Mutational analysis of an antibody Fv designed against a bacterial 4Fe-4S ferredoxin-type protein

The starting design is an antibody Fv that sits across the strands and adjoining loops of its target, a bacterial 4Fe-4S ferredoxin-type domain-containing protein. All structures and binding effects here are computed estimates awaiting experimental confirmation.

Starting design: VH: QVQLVQSGAEVKKPGSSVKVSCKASGGSFSYYLFHWVRQAPGQGLEYLGYILPSYGLTNYNEKFKGRVTITADKSTSTAYMELSSLRSEDTAVYYCARLRGGGGGGGIGYWGQGTMVTVSS VL: DVVMTQSPLSLPVTLGQPASISCRSSQSLDDSYGGNGLYWFQQRPGQSPRRLIYKVSNRDSGVPDRFSGSGSGTDFTLKISRVEAEDVGVYYCMQSLVFPATFGQGTKLEIK

Target: MRRVTPDTIAVVDLAVCDRCGLCLPLCPPEAIHLELNILTVDDATCTGCEKCVAPCPVGALAMTPLTPDSRLLTPSHAGR

Predicted starting complex, target first:
């Protein structure tokens, strides 16, 4: 079964994040890491599900389009 | 498959600087911590610091008293570590390492091949 | 800094016998949400370190099941159920909970 690369990933605003770790167990694929007091989201693992966004008590997580260096998807002509 | 390829060995005089490169291939660059670790001959591992390229966010081990600078170039997927005011005790193999990711539990996961830096007078 | 203390520093082992390496941290590595920030690395002679175990007990891909990790709080253990010739090298524990990341002194495993 091929995994579809998501259009967006969760990205943390480190200036807002208080490093509480609440989002870690909310991520089913376990794409969120808190190490050396830095919260990161692993774009190779994130599915774009958004489950981490609303529960963040300080609003530090948002969905952002994938960067060019992480990977690419070919746009389709179909289905606008 | 992620690979980290480092620049070649260097011989330096005391008081000079060295800049080691670490090019990531086979995977994403911007949203992963890139770590720098060194190992003096016959000794253990010593942590220097990290960069998170997406934010340009760095942190440095205070043990080096401001002599270490870590940078990244997203356009080439390359991290750099520069150590200034070199001394003979800085002779070591310098490693870059990346956060594993990709279902590998985070942390220091992928390692470069190492760059030998020799400081001799 | 968090001090990581390994024991023993030298570990001669007969082929096929078990080996055990202890790692003790100067403060608890327990976290609320993802397990401990405790990792084990193997460095074979002349090679870069290779991660064996992440977050106390999880084997990395391609690591044989004879390797296992355990522990919590300040006390952690790496076990090899049956030592093979390819296991020769230096083993390091590392914590990555608190900056800077810190390593144990290393345990040199040799076949006697």

Heavy- and light-chain residues carry the prefixes H: and L:, and unprefixed residues belong to the target. Numbering is sequential along each chain.

In CDR-H1, H:Tyr31 rests on Ile9 and Val11, while H:Ser28 and H:Tyr32 hydrogen-bond to the acidic patch around Asp43. CDR-H2 covers Leu14, Leu36, Ile38 and Thr40, and the CDR-H3 backbone bonds to Asp42 and Thr45. L:Tyr33 lies against Cys20, Gly21, Leu22 and Pro25, and CDR-L3 gathers around Leu36. Each candidate is compared with the parent sequence, the best design up to that point.

(1) H:serine 28, hydrogen-bonded to Asp43, changes to aspartate, and L:phenylalanine 99, which rests on Leu36, to threonine. The pair is predicted to reduce binding and is dropped. The complex cannot be modelled reliably, so the new contacts are unknown. Repulsion from Asp43 and poorer cover for Leu36 are both plausible causes.

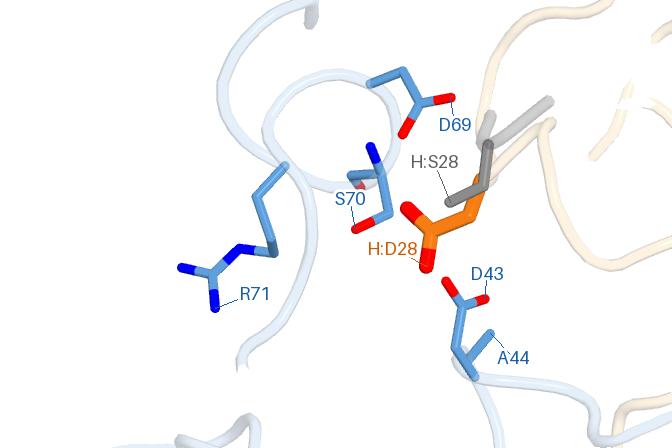
H:serine 28 to aspartate near Asp43 and Ala44, with the old side chain gray, the new one orange and target residues blue. Only one of the repeated predictions is pictured each time, with dashes for its possible hydrogen bonds; some don't hold up in repeat predictions, and the text doesn't count them.

(2) This candidate mutates H:tyrosine 31, which lies on Ile9 and Val11, to phenylalanine. Predicted affinity is roughly maintained, and the parent sequence stands. The new ring keeps only its contact with Ile9, and H:Tyr32 loses its bond to the Ala44 backbone. The hydroxyl appears dispensable in this setting.

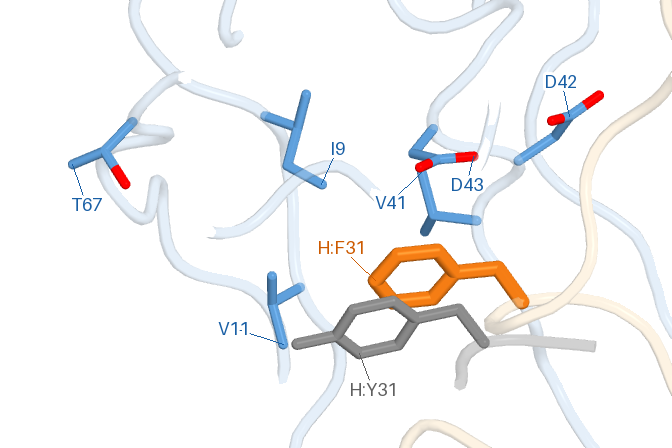
H:tyrosine 31 to phenylalanine, with Ile9, Val11 and Asp43.

(3) H:tyrosine 32 to lysine replaces a residue bonded to Asp42, Asp43 and the Ala44 backbone, and L:lysine 55 to leucine replaces one that grazes His33. Relative to the parent sequence, the modelled interaction is neither stronger nor weaker, and neither mutation is kept. H:Lys32 forms salt bridges with Asp42 and Asp43, while L:Leu55 makes no lasting contact. Charge pairing may simply compensate for the lost ring and hydrogen bonds.

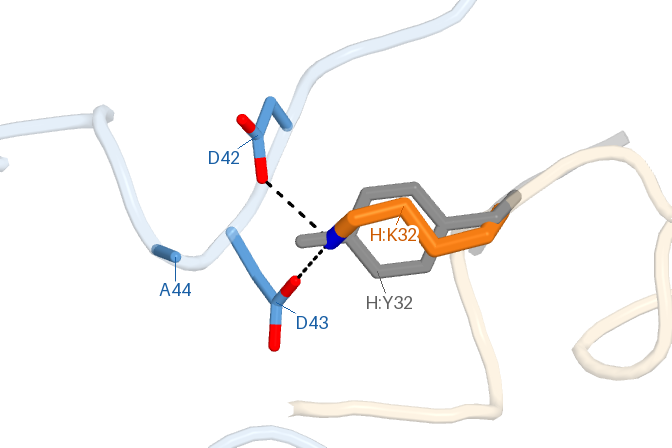
H:tyrosine 32 to lysine, with Asp42, Asp43 and Ala44.

(4) H:serine 54, a CDR-H2 residue with no stable target contact, changes to tyrosine. The mutation is predicted to enhance binding and enters the parent sequence. H:Tyr54 settles on Val11, while H:Tyr31 leaves Val11 and engages Leu66 and the Thr67 backbone. The ring probably helps by covering hydrophobic surface beyond the reach of serine.

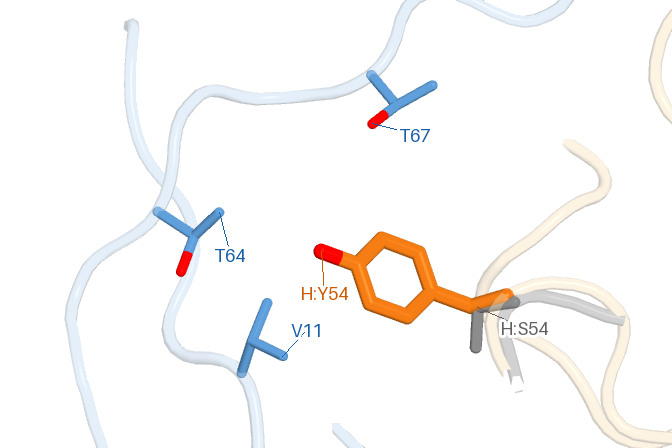
H:serine 54 to tyrosine, with Val11, Thr64 and Thr67.

(5) This candidate combines H:phenylalanine 34 to isoleucine, at a position without steady contact, with H:leucine 99 to arginine, where the leucine touches His33 from CDR-H3. Predicted affinity improves, and both mutations are carried forward. H:Arg99 still touches His33, and it adds salt bridges to Glu35 and Asp42 and a hydrogen bond to Thr40. Elsewhere, H:Leu33 and H:Tyr50 gain contact with Ile38, and H:Tyr31 releases Leu66 and Thr67. A positive charge between acidic residues is the likeliest benefit, although H:Ile34, still off the interface, could contribute indirectly.

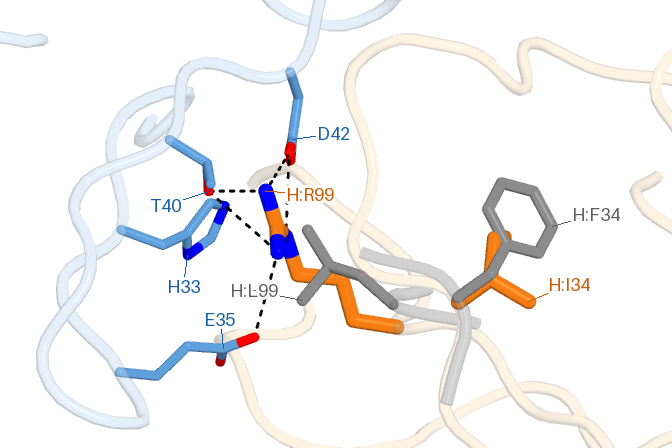
H:leucine 99 to arginine and H:phenylalanine 34 to isoleucine, with His33, Glu35, Thr40 and Asp42.

(6) H:tyrosine 54, on Val11, reverts to serine, and H:arginine 99, which engages His33, Glu35, Thr40 and Asp42, reverts to leucine. The modelled interaction is much weaker than that of the parent sequence, which is retained. H:Ser54 makes no lasting contact, and H:Leu99 touches only His33. The loss of both aromatic packing and charge pairing probably explains the drop, which the remaining H:Ile34 does not prevent.

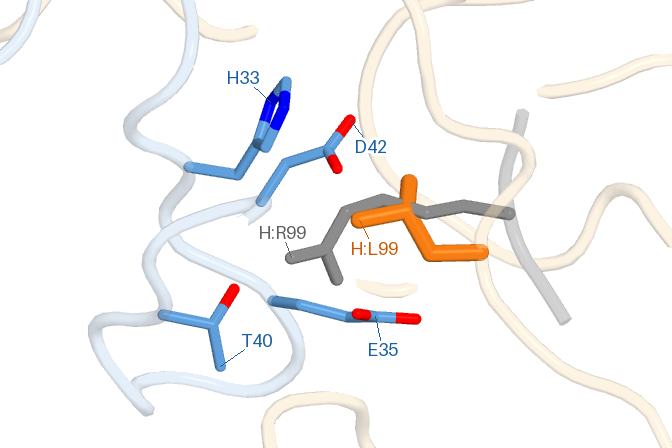
H:arginine 99 to leucine, with His33, Glu35, Thr40 and Asp42.

(7) H:arginine 99, which bridges Glu35 and Asp42, changes to lysine, and L:serine 32, which has no stable contact, to glycine. The pair is predicted to reduce binding sharply and is discarded. H:Lys99 pairs with Asp42 but misses His33, Glu35 and Thr40, and L:Gly32 stays off the target. Positive charge alone seems insufficient, perhaps because the broad guanidinium group of arginine can engage several partners at once. Added flexibility from the glycine may also cost something.

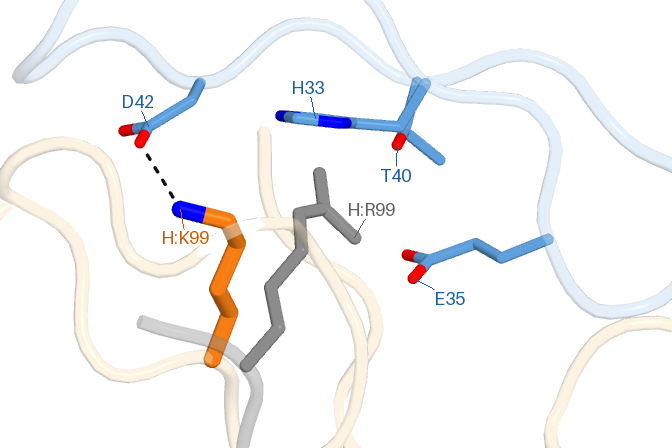
H:arginine 99 to lysine, with His33, Glu35, Thr40 and Asp42.

(8) This candidate mutates H:glycine 102, whose backbone bonds to Asp42 and Thr45, to lysine. Computed affinity is about the same, so the glycine stays. H:Lys102 keeps the backbone bond to Thr45 and leans against that residue, but loses the bond to Asp42. It forms no salt bridge, which may be why the extra charge brings no gain.

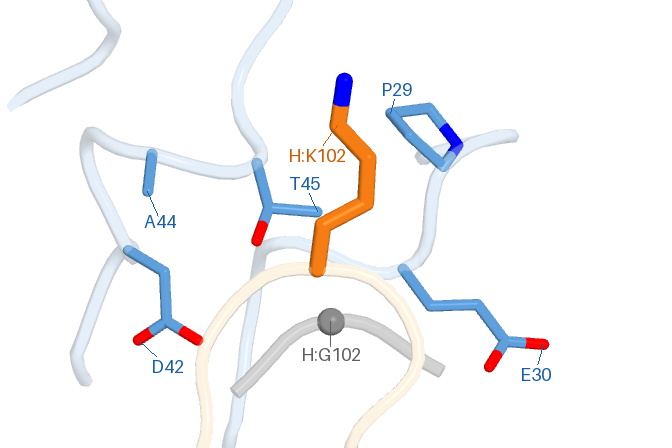
H:glycine 102 to lysine, with Glu30, Asp42 and Thr45.

(9) L:serine 96, which touches Leu36 and bonds to it backbone to backbone, changes to alanine, and L:alanine 101, which only brushes Leu36, to tyrosine. Relative to the parent sequence, the predicted interaction is weaker, and both mutations are dropped. L:Tyr101 presses against Leu36, but L:Ala96 disengages, and the backbone bonds from L:Leu97 to Leu36 and from L:Phe99 to Asn37 disappear. The bulky ring may push CDR-L3 away from this target loop, though the serine could matter in its own right.

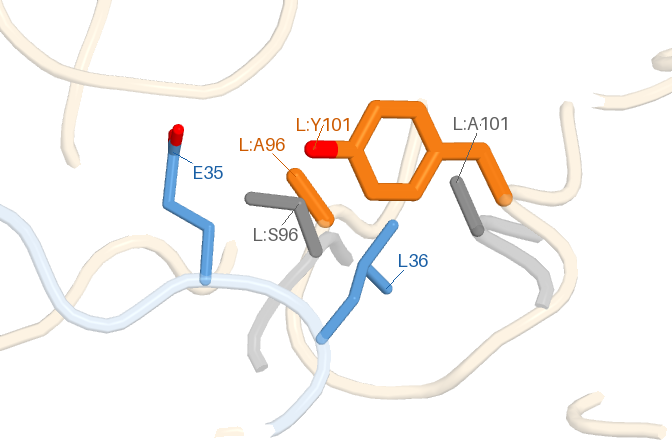
L:serine 96 to alanine and L:alanine 101 to tyrosine, with Glu35 and Leu36.

(10) H:tyrosine 31, now against Ile9 and Asp43, changes to phenylalanine, and H:leucine 57, against Ile38, to valine. The pair is predicted to enhance binding and joins the parent sequence. H:Phe31 adds Val11 to the tyrosine's contacts, while H:Val57 only skims Leu14 and Ile38. Nearby, H:Leu52 reaches Ile38, H:Leu33 reaches Thr40, and H:Tyr50 bonds to the Leu36 backbone, suggesting a closer overall fit. Because the phenylalanine alone is neutral in candidate 2, the gain may depend on the valine or on the mutations acquired since.

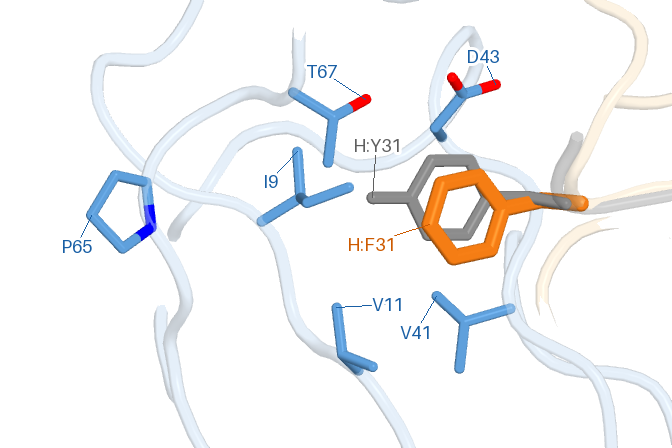
H:tyrosine 31 to phenylalanine, with Ile9, Val11, Asp43 and Pro65.

(11) This candidate mutates H:tyrosine 55 to glutamate. The tyrosine lies on Val12 and Leu14 and hydrogen-bonds to the Val12 backbone. Predicted affinity worsens, and the parent sequence stands. H:Glu55 touches Leu14 and bonds to its backbone but abandons Val12, and H:Arg99 loses its salt bridge to Asp42. A carboxylate is probably a poor substitute for a ring on this hydrophobic patch.

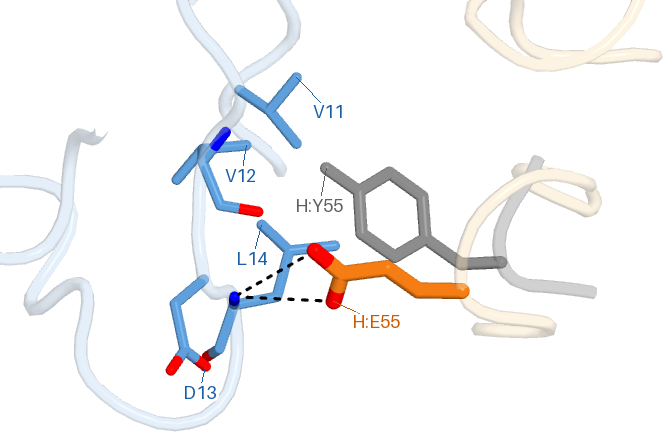
H:tyrosine 55 to glutamate, with Val11, Val12, Asp13 and Leu14.

(12) H:tyrosine 55 to phenylalanine removes the hydroxyl from the residue bonded to Val12, and H:glycine 107 to tyrosine enlarges a residue whose backbone bonds to Glu35. Together they make the modelled interaction weaker, and neither is kept. H:Phe55 covers Val11, Val12 and Leu14 without the hydrogen bond, while H:Tyr107 keeps its backbone bond and lies against Glu35 and Leu36. However, H:Tyr54 leaves Val11, and L:Tyr33 and L:Leu97 lose their bonds to Cys20 and Leu36, respectively. The missing hydroxyl, crowding of the light chain, or both could be responsible.

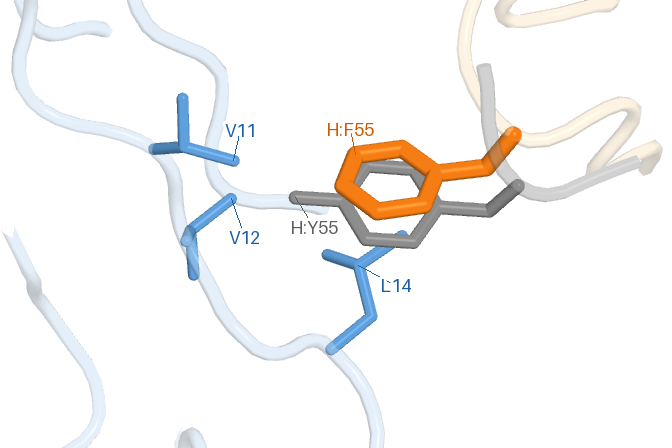
H:tyrosine 55 to phenylalanine, with Val11, Val12 and Leu14.

(13) H:arginine 100, a CDR-H3 residue with no persistent target contact, changes to proline. The mutation is predicted to do essentially nothing to binding and is not adopted. The proline likewise stays clear of the target, and other contacts are unchanged, suggesting that this position needs neither the charge nor a flexible backbone.

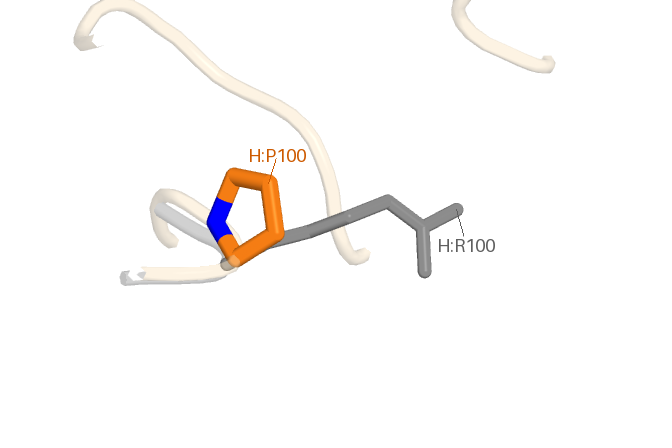
H:arginine 100 to proline, with no target residue near enough to be drawn.

(14) This candidate returns H:phenylalanine 31, on Ile9, Val11 and Asp43, to tyrosine, and mutates L:phenylalanine 99, on Leu36 and Asn37, to leucine. Computed affinity worsens greatly, and the parent sequence is retained. H:Tyr31 misses Val11, L:Leu99 misses Asn37, and L:Leu97 loses its backbone bond to Leu36. The fit appears to loosen at both sites, and their shares of the loss cannot be separated.

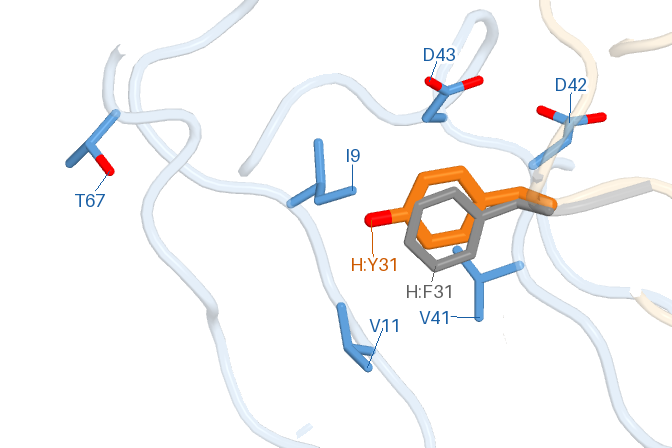
H:phenylalanine 31 to tyrosine, with Ile9, Val11 and Asp43.

(15) H:arginine 99, the partner of His33, Glu35, Thr40 and Asp42, changes to leucine, and H:glycine 101, in light contact with Asp42 and Thr45, to alanine. Relative to the parent sequence, the predicted interaction is weaker, and the candidate is set aside. H:Leu99 holds no steady contact, and H:Ala101 merely grazes Asp42. New hydrogen bonds from H:Tyr32 to Asp43 and from L:Tyr39 to Glu35 apparently cannot replace the salt bridges.

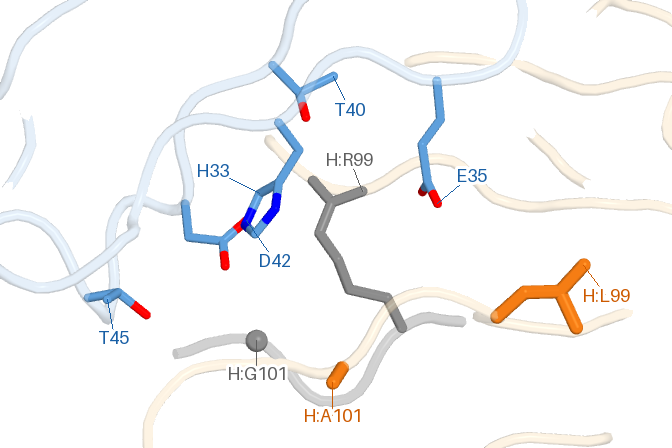
H:arginine 99 to leucine and H:glycine 101 to alanine, with His33, Glu35, Thr40, Asp42 and Thr45.

(16) H:tyrosine 55, on Val12 and Leu14, changes to valine, and H:glycine 105, which brushes His33, to tyrosine. The pair is predicted to reduce binding and is not kept. H:Val55 loses Val12 and scarcely reaches Leu14, and H:Phe31 slips off Val11. The backbones of H:Tyr105 and H:Gly104 gain bonds to His33 and Glu30, respectively. Valine is probably too short for this site, although a cost from the new tyrosine cannot be excluded.

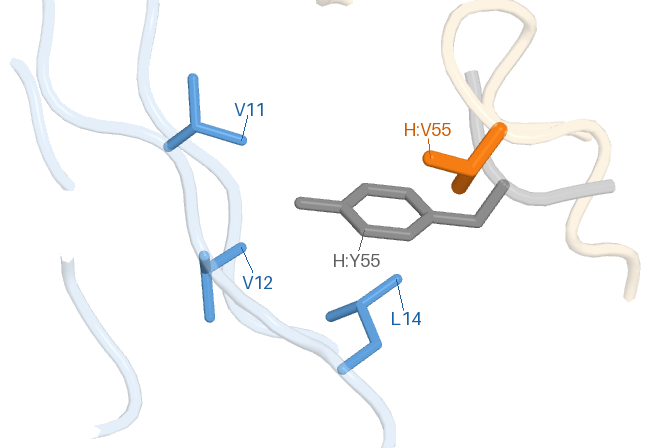
H:tyrosine 55 to valine, with Val11, Val12 and Leu14.

The best design overall is candidate 10, which has a confidently modelled interface and is predicted to bind far better than the starting design. It carries H:tyrosine 31 to phenylalanine, H:phenylalanine 34 to isoleucine, H:serine 54 to tyrosine, H:leucine 57 to valine and H:leucine 99 to arginine, with the light chain unchanged.

Final design: VH: QVQLVQSGAEVKKPGSSVKVSCKASGGSFSFYLIHWVRQAPGQGLEYLGYILPYYGVTNYNEKFKGRVTITADKSTSTAYMELSSLRSEDTAVYYCARRRGGGGGGGIGYWGQGTMVTVSS VL: DVVMTQSPLSLPVTLGQPASISCRSSQSLDDSYGGNGLYWFQQRPGQSPRRLIYKVSNRDSGVPDRFSGSGSGTDFTLKISRVEAEDVGVYYCMQSLVFPATFGQGTKLEIK

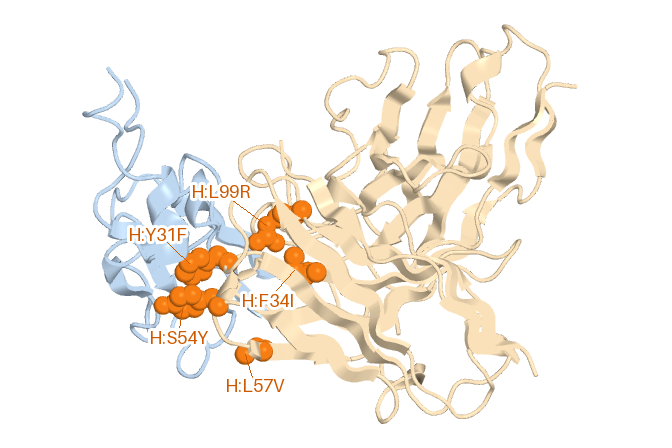
The final complex, with the target pale blue, the binder pale orange and side chains that differ from the start as orange spheres.

Against this target, the predictions favor an arginine at H:99, placed to span Glu35 and Asp42 while bonding to Thr40. Every candidate that replaces it fares worse, though each also carries another mutation. Placement seems to matter more than net charge, since candidates with lysine at H:32 or H:102 gain nothing.

Along the hydrophobic stretch from Ile9 to Leu14, the predictions favor aromatic rings: tyrosine at H:54 over Val11, tyrosine at H:55 bonded to the Val12 backbone, and phenylalanine at H:31, at least alongside valine at H:57. Around Leu36, they favor H:Tyr50 and a closely fitted CDR-L3, with backbone bonds from L:Ser96 and L:Leu97, phenylalanine at L:99 and a small residue at L:101.

The predictions disfavor glutamate at H:55. Less certainly, because the evidence comes from paired mutations, they also argue against valine or phenylalanine there, an acidic residue at H:28 beside Asp43, smaller side chains at L:99, and bulky rings at L:101 or H:107.